# Mutating a nanobody against a CPXCG motif protein

The target is a CPXCG motif-containing cysteine-rich protein from Pseudomonadota.

Target sequence: MSYIKIQCDDCQKVHQIDAKEIDFEQVDSDERQMGAEITYEGNVEIQCDCGKNIEVNHLFWEYPEGVENHKETEVSGGTVVENTL

Starting nanobody, numbered sequentially rather than by an antibody scheme: QVQLQESGGGLVQSGGSLRLSCAASRNIFSFPDLGWYRQAPGNQRELVASIDKNGIVDYVDSVKGRFTISRDIAENTVYLQMNSLNPEDTAVYYCKGERETQDVRLVYWGKGTQVTVSS

A model of the two together, with the target as the first chain:
């Protein structure tokens, strides 16, 4: 059910990218008091019908494993309307 | 993770030929648009050739008659046959794949392969 809605900066069309369309990978692991803190990163690019390229980078951290405690989203080419990632 | 991997680049003399390959890590290219792009130093990335889900091909004027795009759906691979190469074809060549969902057109790029044509 997680998603992000992004408005194209050029033509204003709103796109919904479901979390299932984002291929997340483990990109880092740091040992801490309660076990590993694991960093996941997902990158996705879409092309709007007007030709604008929109890129989304989403990072989230789990610490302890299985417990998300921090996240960041960066978007280029568009403006975030709603983010439930 | 969806990854595209180009191969077949290298150094070739003017008038020579190269065949580029783009292998995808998953069978996601059965229907989406596929294409080859290139970028020379100091220039923006430009379309070279594309093939759509129906097999309709398109080429930039400067490569018509010299380059041929094709695909092997069973091997999940796209090819670019480049003949009669000239120094102006020197660039990094990128494979691009697209996948449409109900809501978005997802875009995937390869890491690129260098083509250098010496005079």
């Amino acid at each position: 059910m997680s998603y992000i809605k992004i408005q194209c900066d050029d033509c204003q069309k709103v796109h919904q990218i479901d979390a299932k369309e984002i291929d997340f990978e483990q990109v880092d692991s740091d040992e801490r008091q309660m076990g590993a803190e694991i960093t996941y990163e997902g990158n996705v690019e879409i092309q709007c019908d007007c030709g604008k390229n929109i890129e989304v980078n989403h990072l989230f951290w789990e610490y302890p494993e299985g417990v998300e405690n921090h996240k960041e989203t960066e978007v280029s080419g568009g403006t975030v309307v709603e983010n439930t990632l | 993770q969806v990854q595209l991997q180009e191969s077949g680049g290298g150094l070739v003399q003017s008038g020579g030929s190269l065949r580029l390959s783009c292998a995808a890590s998953r069978n996601i290219f059965s229907f989406p648009d596929l294409g080859w792009y290139r970028q020379a130093p100091g220039n923006q990335r430009e379309l070279v050739a594309s093939i759509d889900k129906n097999g309709i091909v398109d080429y930039v004027d400067s490569v018509k008659g010299r380059f041929t795009i094709s695909r092997d759906i069973a091997e999940n691979t796209v090819y670019l046959q480049m003949n009669s190469l000239n120094p102006e074809d020197t660039a990094v060549y990128y494979c691009k794949g697209e996948r449409e969902t109900q809501d978005v057109r997802l875009v995937y790029w390869g890491k690129g392969t260098q083509v250098t044509v010496s005079s």

All structures here are computed, so every effect on binding is a prediction rather than a measurement.

## Candidate 1

The binder's CDR3 loop receives E98N, R99G, D103S and V107T. Originally, E98 grazes target Q47, R99 forms a salt bridge with target E21, and D103 lies near the like-charged target D18. V107 makes a backbone hydrogen bond with target E45 and packs against E45, I46 and Q47.

The candidate is predicted to bind more weakly, leaving the starting design as the baseline. No reliable pose emerges, but losing the salt bridge and making position 107 more polar are plausible costs.

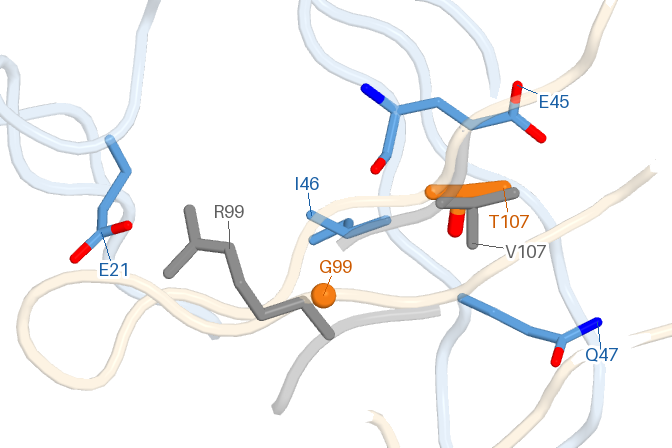
V107T and R99G, laid onto the baseline pose near target E21, E45, I46 and Q47, with old side chains gray, new ones orange and target residues blue. Dashes in these pictures mark polar contacts in a single prediction; a bond that most other predictions lack is treated as absent in the text.

## Candidate 2

E98H, T101R, V104Y and L106W all enlarge CDR3 residues. E98 only brushes the target, T101 rests against target E21, V104 against target H15 and I46, and L106 against target E21 and I46.

Together they are expected to hurt, and are dropped. The placement is uncertain; so much added bulk may crowd the loop.

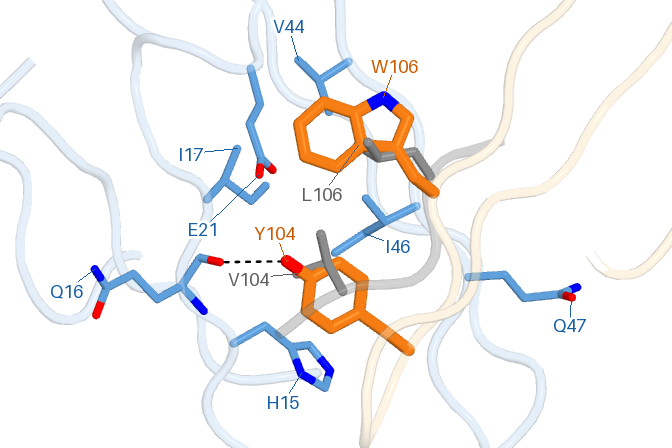
L106W and V104Y beside target H15, I17, E21 and I46.

## Candidate 3

R99Y, T101S and D103L replace the two CDR3 residues at either side of E100, both touching target E21, and the aspartate near target D18.

Weaker binding is predicted, so the baseline stays. Without a dependable pose, we can only infer that removing a possible repulsion does not repay the lost salt bridge.

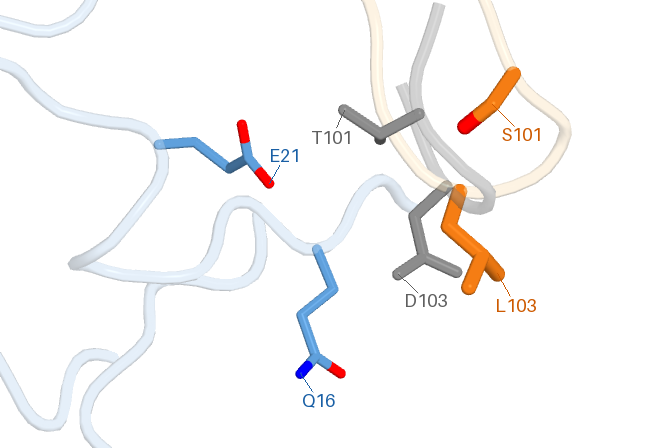
D103L and T101S, overlaid on the baseline pose by target Q16 and E21.

## Candidate 4

R99H, T101N and D103Y revisit those positions. R105I also changes a CDR3 residue whose backbone pairs with target Q47.

This set is expected to hurt and is discarded. Its contacts are unresolved, though histidine, shorter and mostly neutral, is probably a poor substitute for arginine opposite target E21.

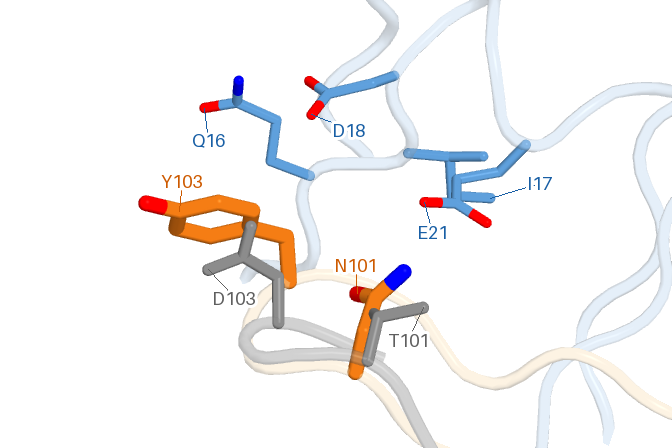
D103Y and T101N on the baseline pose, near target Q16, I17, D18 and E21.

## Candidate 5

D103I removes the charge near target D18. L106M and V107I reshape two hydrophobic residues that lean on target I46.

The candidate is predicted to bind more weakly and is set aside. It has no convincing pose despite keeping R99, which suggests that side-chain shape matters as well as charge.

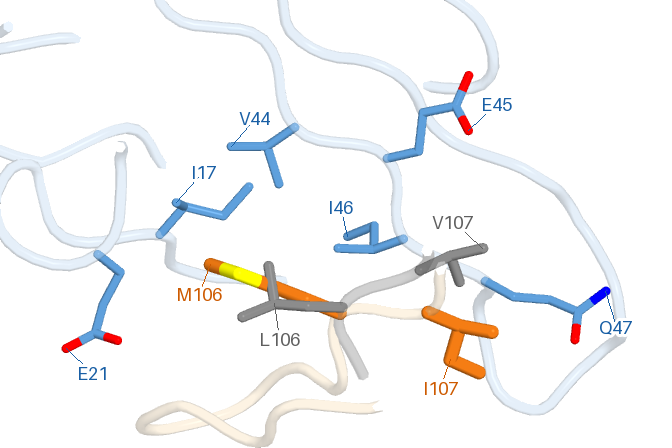
L106M and V107I near target E21, E45, I46 and Q47.

## Candidate 6

R99I, T101S and L106M alter three binder residues touching target E21, while R105K changes the one paired with target Q47.

Binding is predicted to weaken, and the baseline holds. The complex is too uncertain to interpret, although R99I, which cannot form a salt bridge, is the least conservative change.

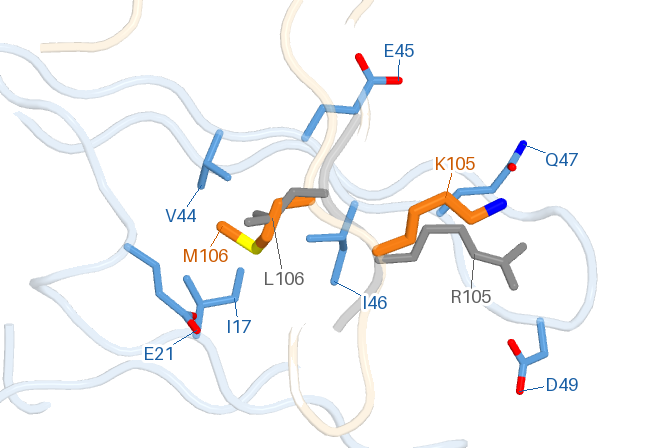
L106M and R105K beside target E21, I46, Q47 and D49.

## Candidate 7

R99H, T101K, R105E and L106H act on the same contacts with target E21, I46 and Q47.

These mutations are expected to hurt and are not kept. No trustworthy pose results. A new glutamate may suit this acidic target poorly, and histidine offers target I46 a more polar partner than leucine does.

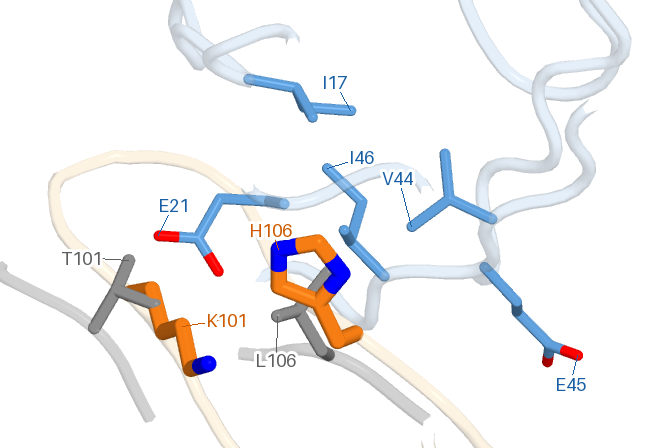
T101K and L106H, placed on the baseline pose near target I17, E21 and I46.

## Candidate 8

V104L and V107L lengthen two CDR3 side chains. V104 touches target H15 and I46, while V107 lies along target E45, I46 and Q47.

The pair is predicted to bind more tightly and becomes the baseline. L104 now also reaches target I17, and L107 preserves the valine's contacts. Binder R105 gains packing and another hydrogen bond with target Q47, although T101 and L106 ease away from target E21. Leucine's reach probably covers the hydrophobic surface better, but neither mutation is tested alone.

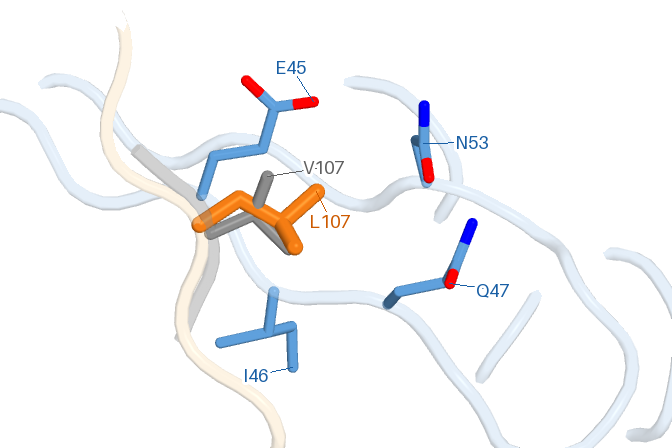
V107L against target E45, I46, Q47 and N53.

## Candidate 9

P32D changes a CDR1 residue with no lasting target contact. In CDR3, T101M replaces a residue that grazes target E21, and L104Y replaces one packed against target H15, I17 and I46.

The combination is expected to help, and all three carry forward. Y104 gives up target I17 but keeps H15 and I46 and hydrogen-bonds to the Q16 backbone. D32 and M101 add no steady contact. Elsewhere, binder Q3 engages target D23 and binder D103 meets target K13, while R105 loses its packing on target Q47.

A ring that both packs and hydrogen-bonds may explain the gain. Tyrosine also appeared here in candidate 2, so the accompanying mutations seem to matter.

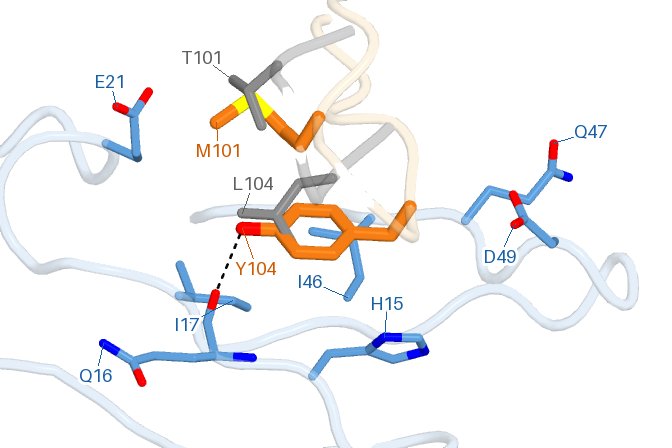
L104Y and T101M near target H15, Q16, E21 and I46.

## Candidate 10

Y104N, R105Y, L106F and L107V rewrite the CDR3 stretch that packs around target I46 and pairs backbones with target E45 and Q47.

Much weaker binding is predicted, and the baseline is unchanged. No pose is well supported. Shrinking positions 104 and 107 while enlarging 106 may spoil the fit along the target strand.

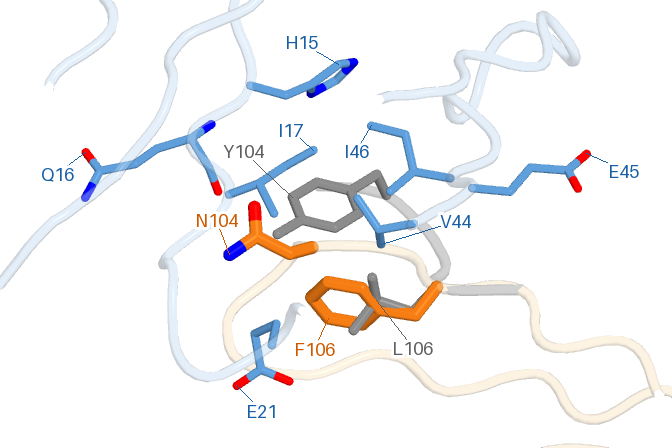
Y104N and L106F, superimposed on the baseline pose near target H15, Q16, E21 and I46.

## Candidate 11

D103H changes a residue that now touches target K13 and hydrogen-bonds to target H15. L106I and L107N replace the leucines on target I46.

This is expected to hurt badly and is rejected. The binder's position is unclear, but a polar asparagine and a differently branched isoleucine could both disturb hydrophobic packing.

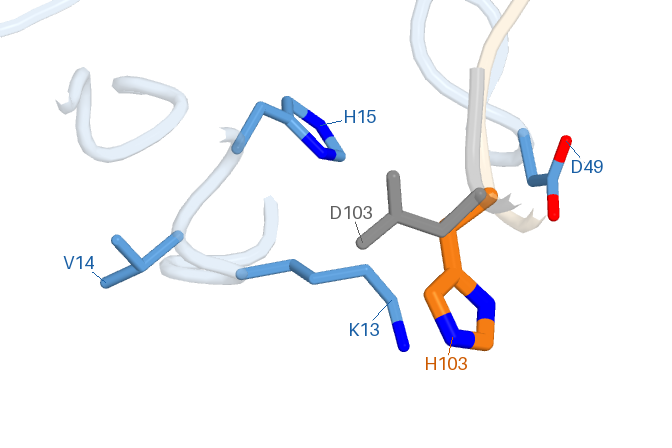
D103H beside target K13, V14, H15 and D49.

## Candidate 12

The mutations are R99L, D103N and Y104H. In the baseline, R99 pairs with target E21, D103 contacts target K13 and H15, and Y104 touches target H15, Q16 and I46.

The candidate is predicted to bind far more weakly and is dropped. L99 makes no steady contact, and N103 retains only a backbone-mediated hydrogen bond to target H15. H104 still packs but misses target Q16. The lost salt bridge is a likely contributor, since every candidate replacing R99 fares worse, though always with other mutations present.

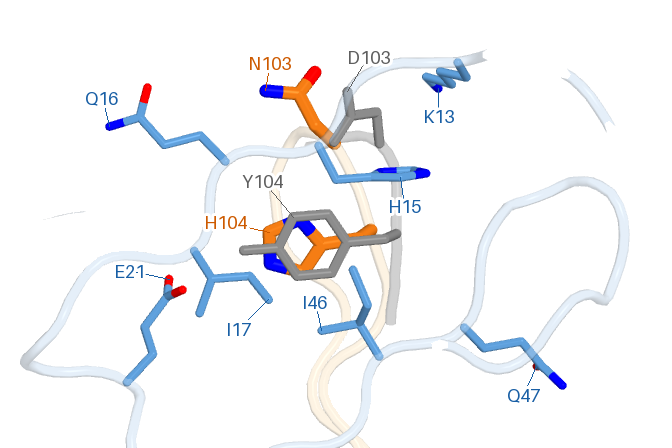
Y104H and D103N near target K13, H15, Q16 and I46.

## Candidate 13

Y104W and L107W put tryptophan in place of the tyrosine beside target H15 and I46 and the leucine along target E45 to Q47.

A large loss in binding is predicted, so neither is kept. With no settled pose, the best guess is that at least one site cannot accommodate the double ring.

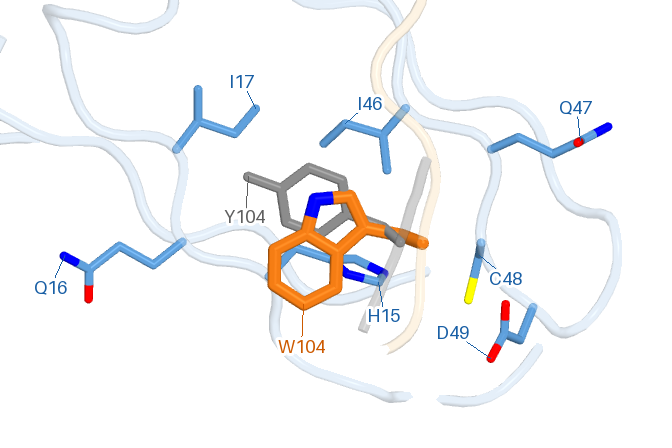
Y104W among target H15, Q16, I17 and I46.

## Candidate 14

CDR3 receives E100R, D103G, Y104F and R105T. E100 lies near the like-charged target D49, and D103 contacts target K13 and H15. Y104 packs on target H15 and I46 and bonds to Q16, while R105 hydrogen-bonds with target Q47.

This candidate is predicted to bind more tightly and takes over as the baseline. R100 has no steady partner, but the possible repulsion is gone. G103 and F104 both make backbone hydrogen bonds with target D49, and F104 packs against target H15, I17 and I46. T105 keeps the backbone pairing with target Q47. Binder R26 gains a salt bridge to target E21, and binder Y108 bonds to that residue's backbone.

Glycine's flexibility and the removal of two negative charges may let the loop settle closer, although the mutations cannot be credited separately.

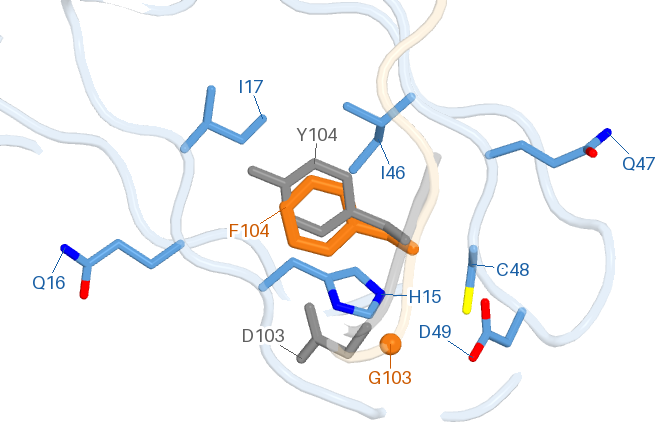
Y104F and D103G near target H15, I17, I46 and D49.

## Candidate 15

R26K in CDR1 and Y108F in CDR3 alter two partners of target E21. R26 supplies a salt bridge, and Y108 supplies hydrogen bonds.

Predicted binding is essentially unchanged, and the baseline stays. K26 merely brushes target K20, and F108, lacking the hydroxyl, has no steady contact. These interactions therefore seem dispensable, perhaps because solvent-exposed polar contacts compete with water.

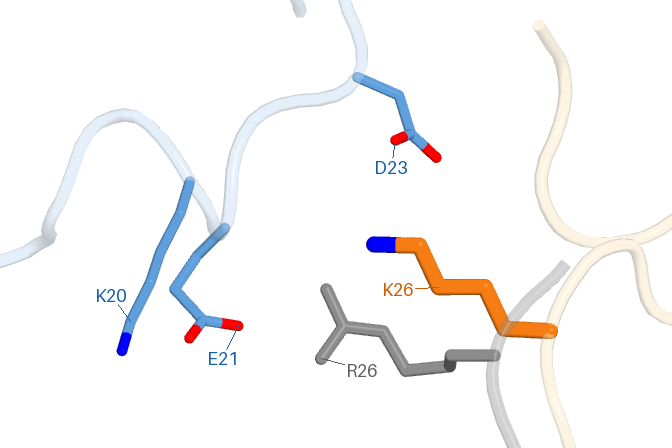
R26K near target K20, E21 and D23.

## Candidate 16

R26N removes the CDR1 charge facing target E21. F104L, L106Y and L107H replace the three hydrophobic CDR3 residues around target I46.

The set is expected to hurt substantially and is not adopted. N26 loses contact, and L104 trades target I17 and D49 for C48. Y106 spreads onto target I17 and V44, while H107 keeps target E45 but loses I46. Binder M101 gains packing on target E21 and framework W109 bonds to target E45, but Y108 loses its bond to the E21 backbone.

Since the previous candidate tolerates losing R26, disrupted CDR3 packing is the likelier cause.

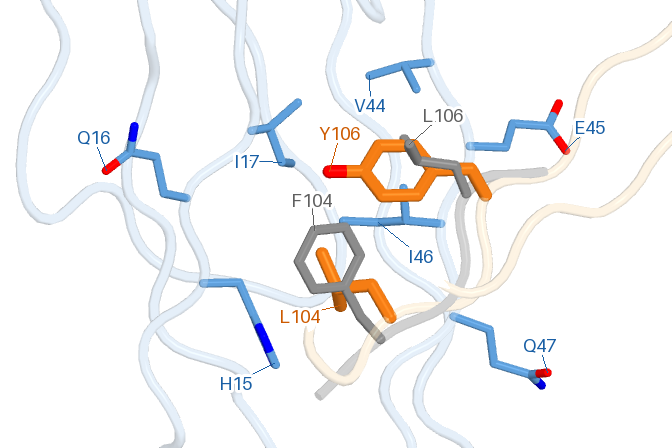
F104L and L106Y near target H15, I17, V44 and I46.

## What the predictions favor

Candidate 14 is the best design overall. It carries P32D, E100R, T101M, D103G, V104F, R105T and V107L, and is predicted to bind far more tightly than the start, with a moderately confident interface.

Final sequence: QVQLQESGGGLVQSGGSLRLSCAASRNIFSFDDLGWYRQAPGNQRELVASIDKNGIVDYVDSVKGRFTISRDIAENTVYLQMNSLNPEDTAVYYCKGERRMQGFTLLYWGKGTQVTVSS

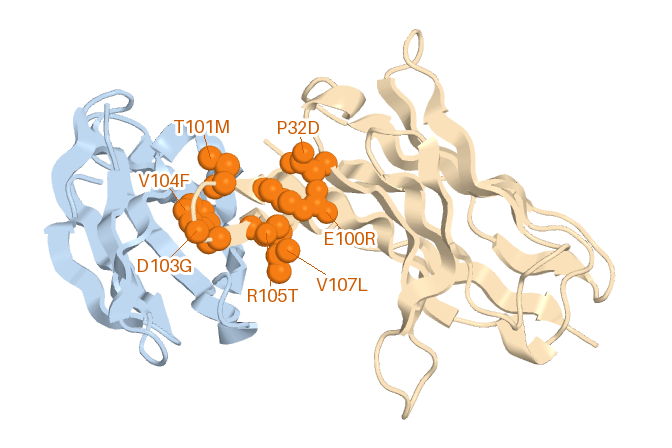
The whole final complex, with the target pale blue, the binder pale orange and side chains differing from the start as orange spheres.

The predictions favor a CDR3 that runs along the target's strand and following loop, with binder positions 107, 105 and 103 pairing backbones with target E45, Q47 and D49. Glycine at 103 and threonine at 105 suit this arrangement. Binder framework residues Q1 and Q3 add hydrogen bonds to target F24 and D23.

The hydrophobic center is target I46, alongside H15 and I17. The favored cover is phenylalanine at binder position 104, with tyrosine also workable, and leucines at 106 and 107. Arginine at 99 appears valuable opposite target E21, whereas R26 and Y108 look replaceable.

The modeled results argue against removing R99, replacing L106, putting polar residues at 107 or using tryptophan at both 104 and 107. Acidic side chains near target D49 may also be best avoided. Every candidate combines mutations, so each of these preferences remains an inference.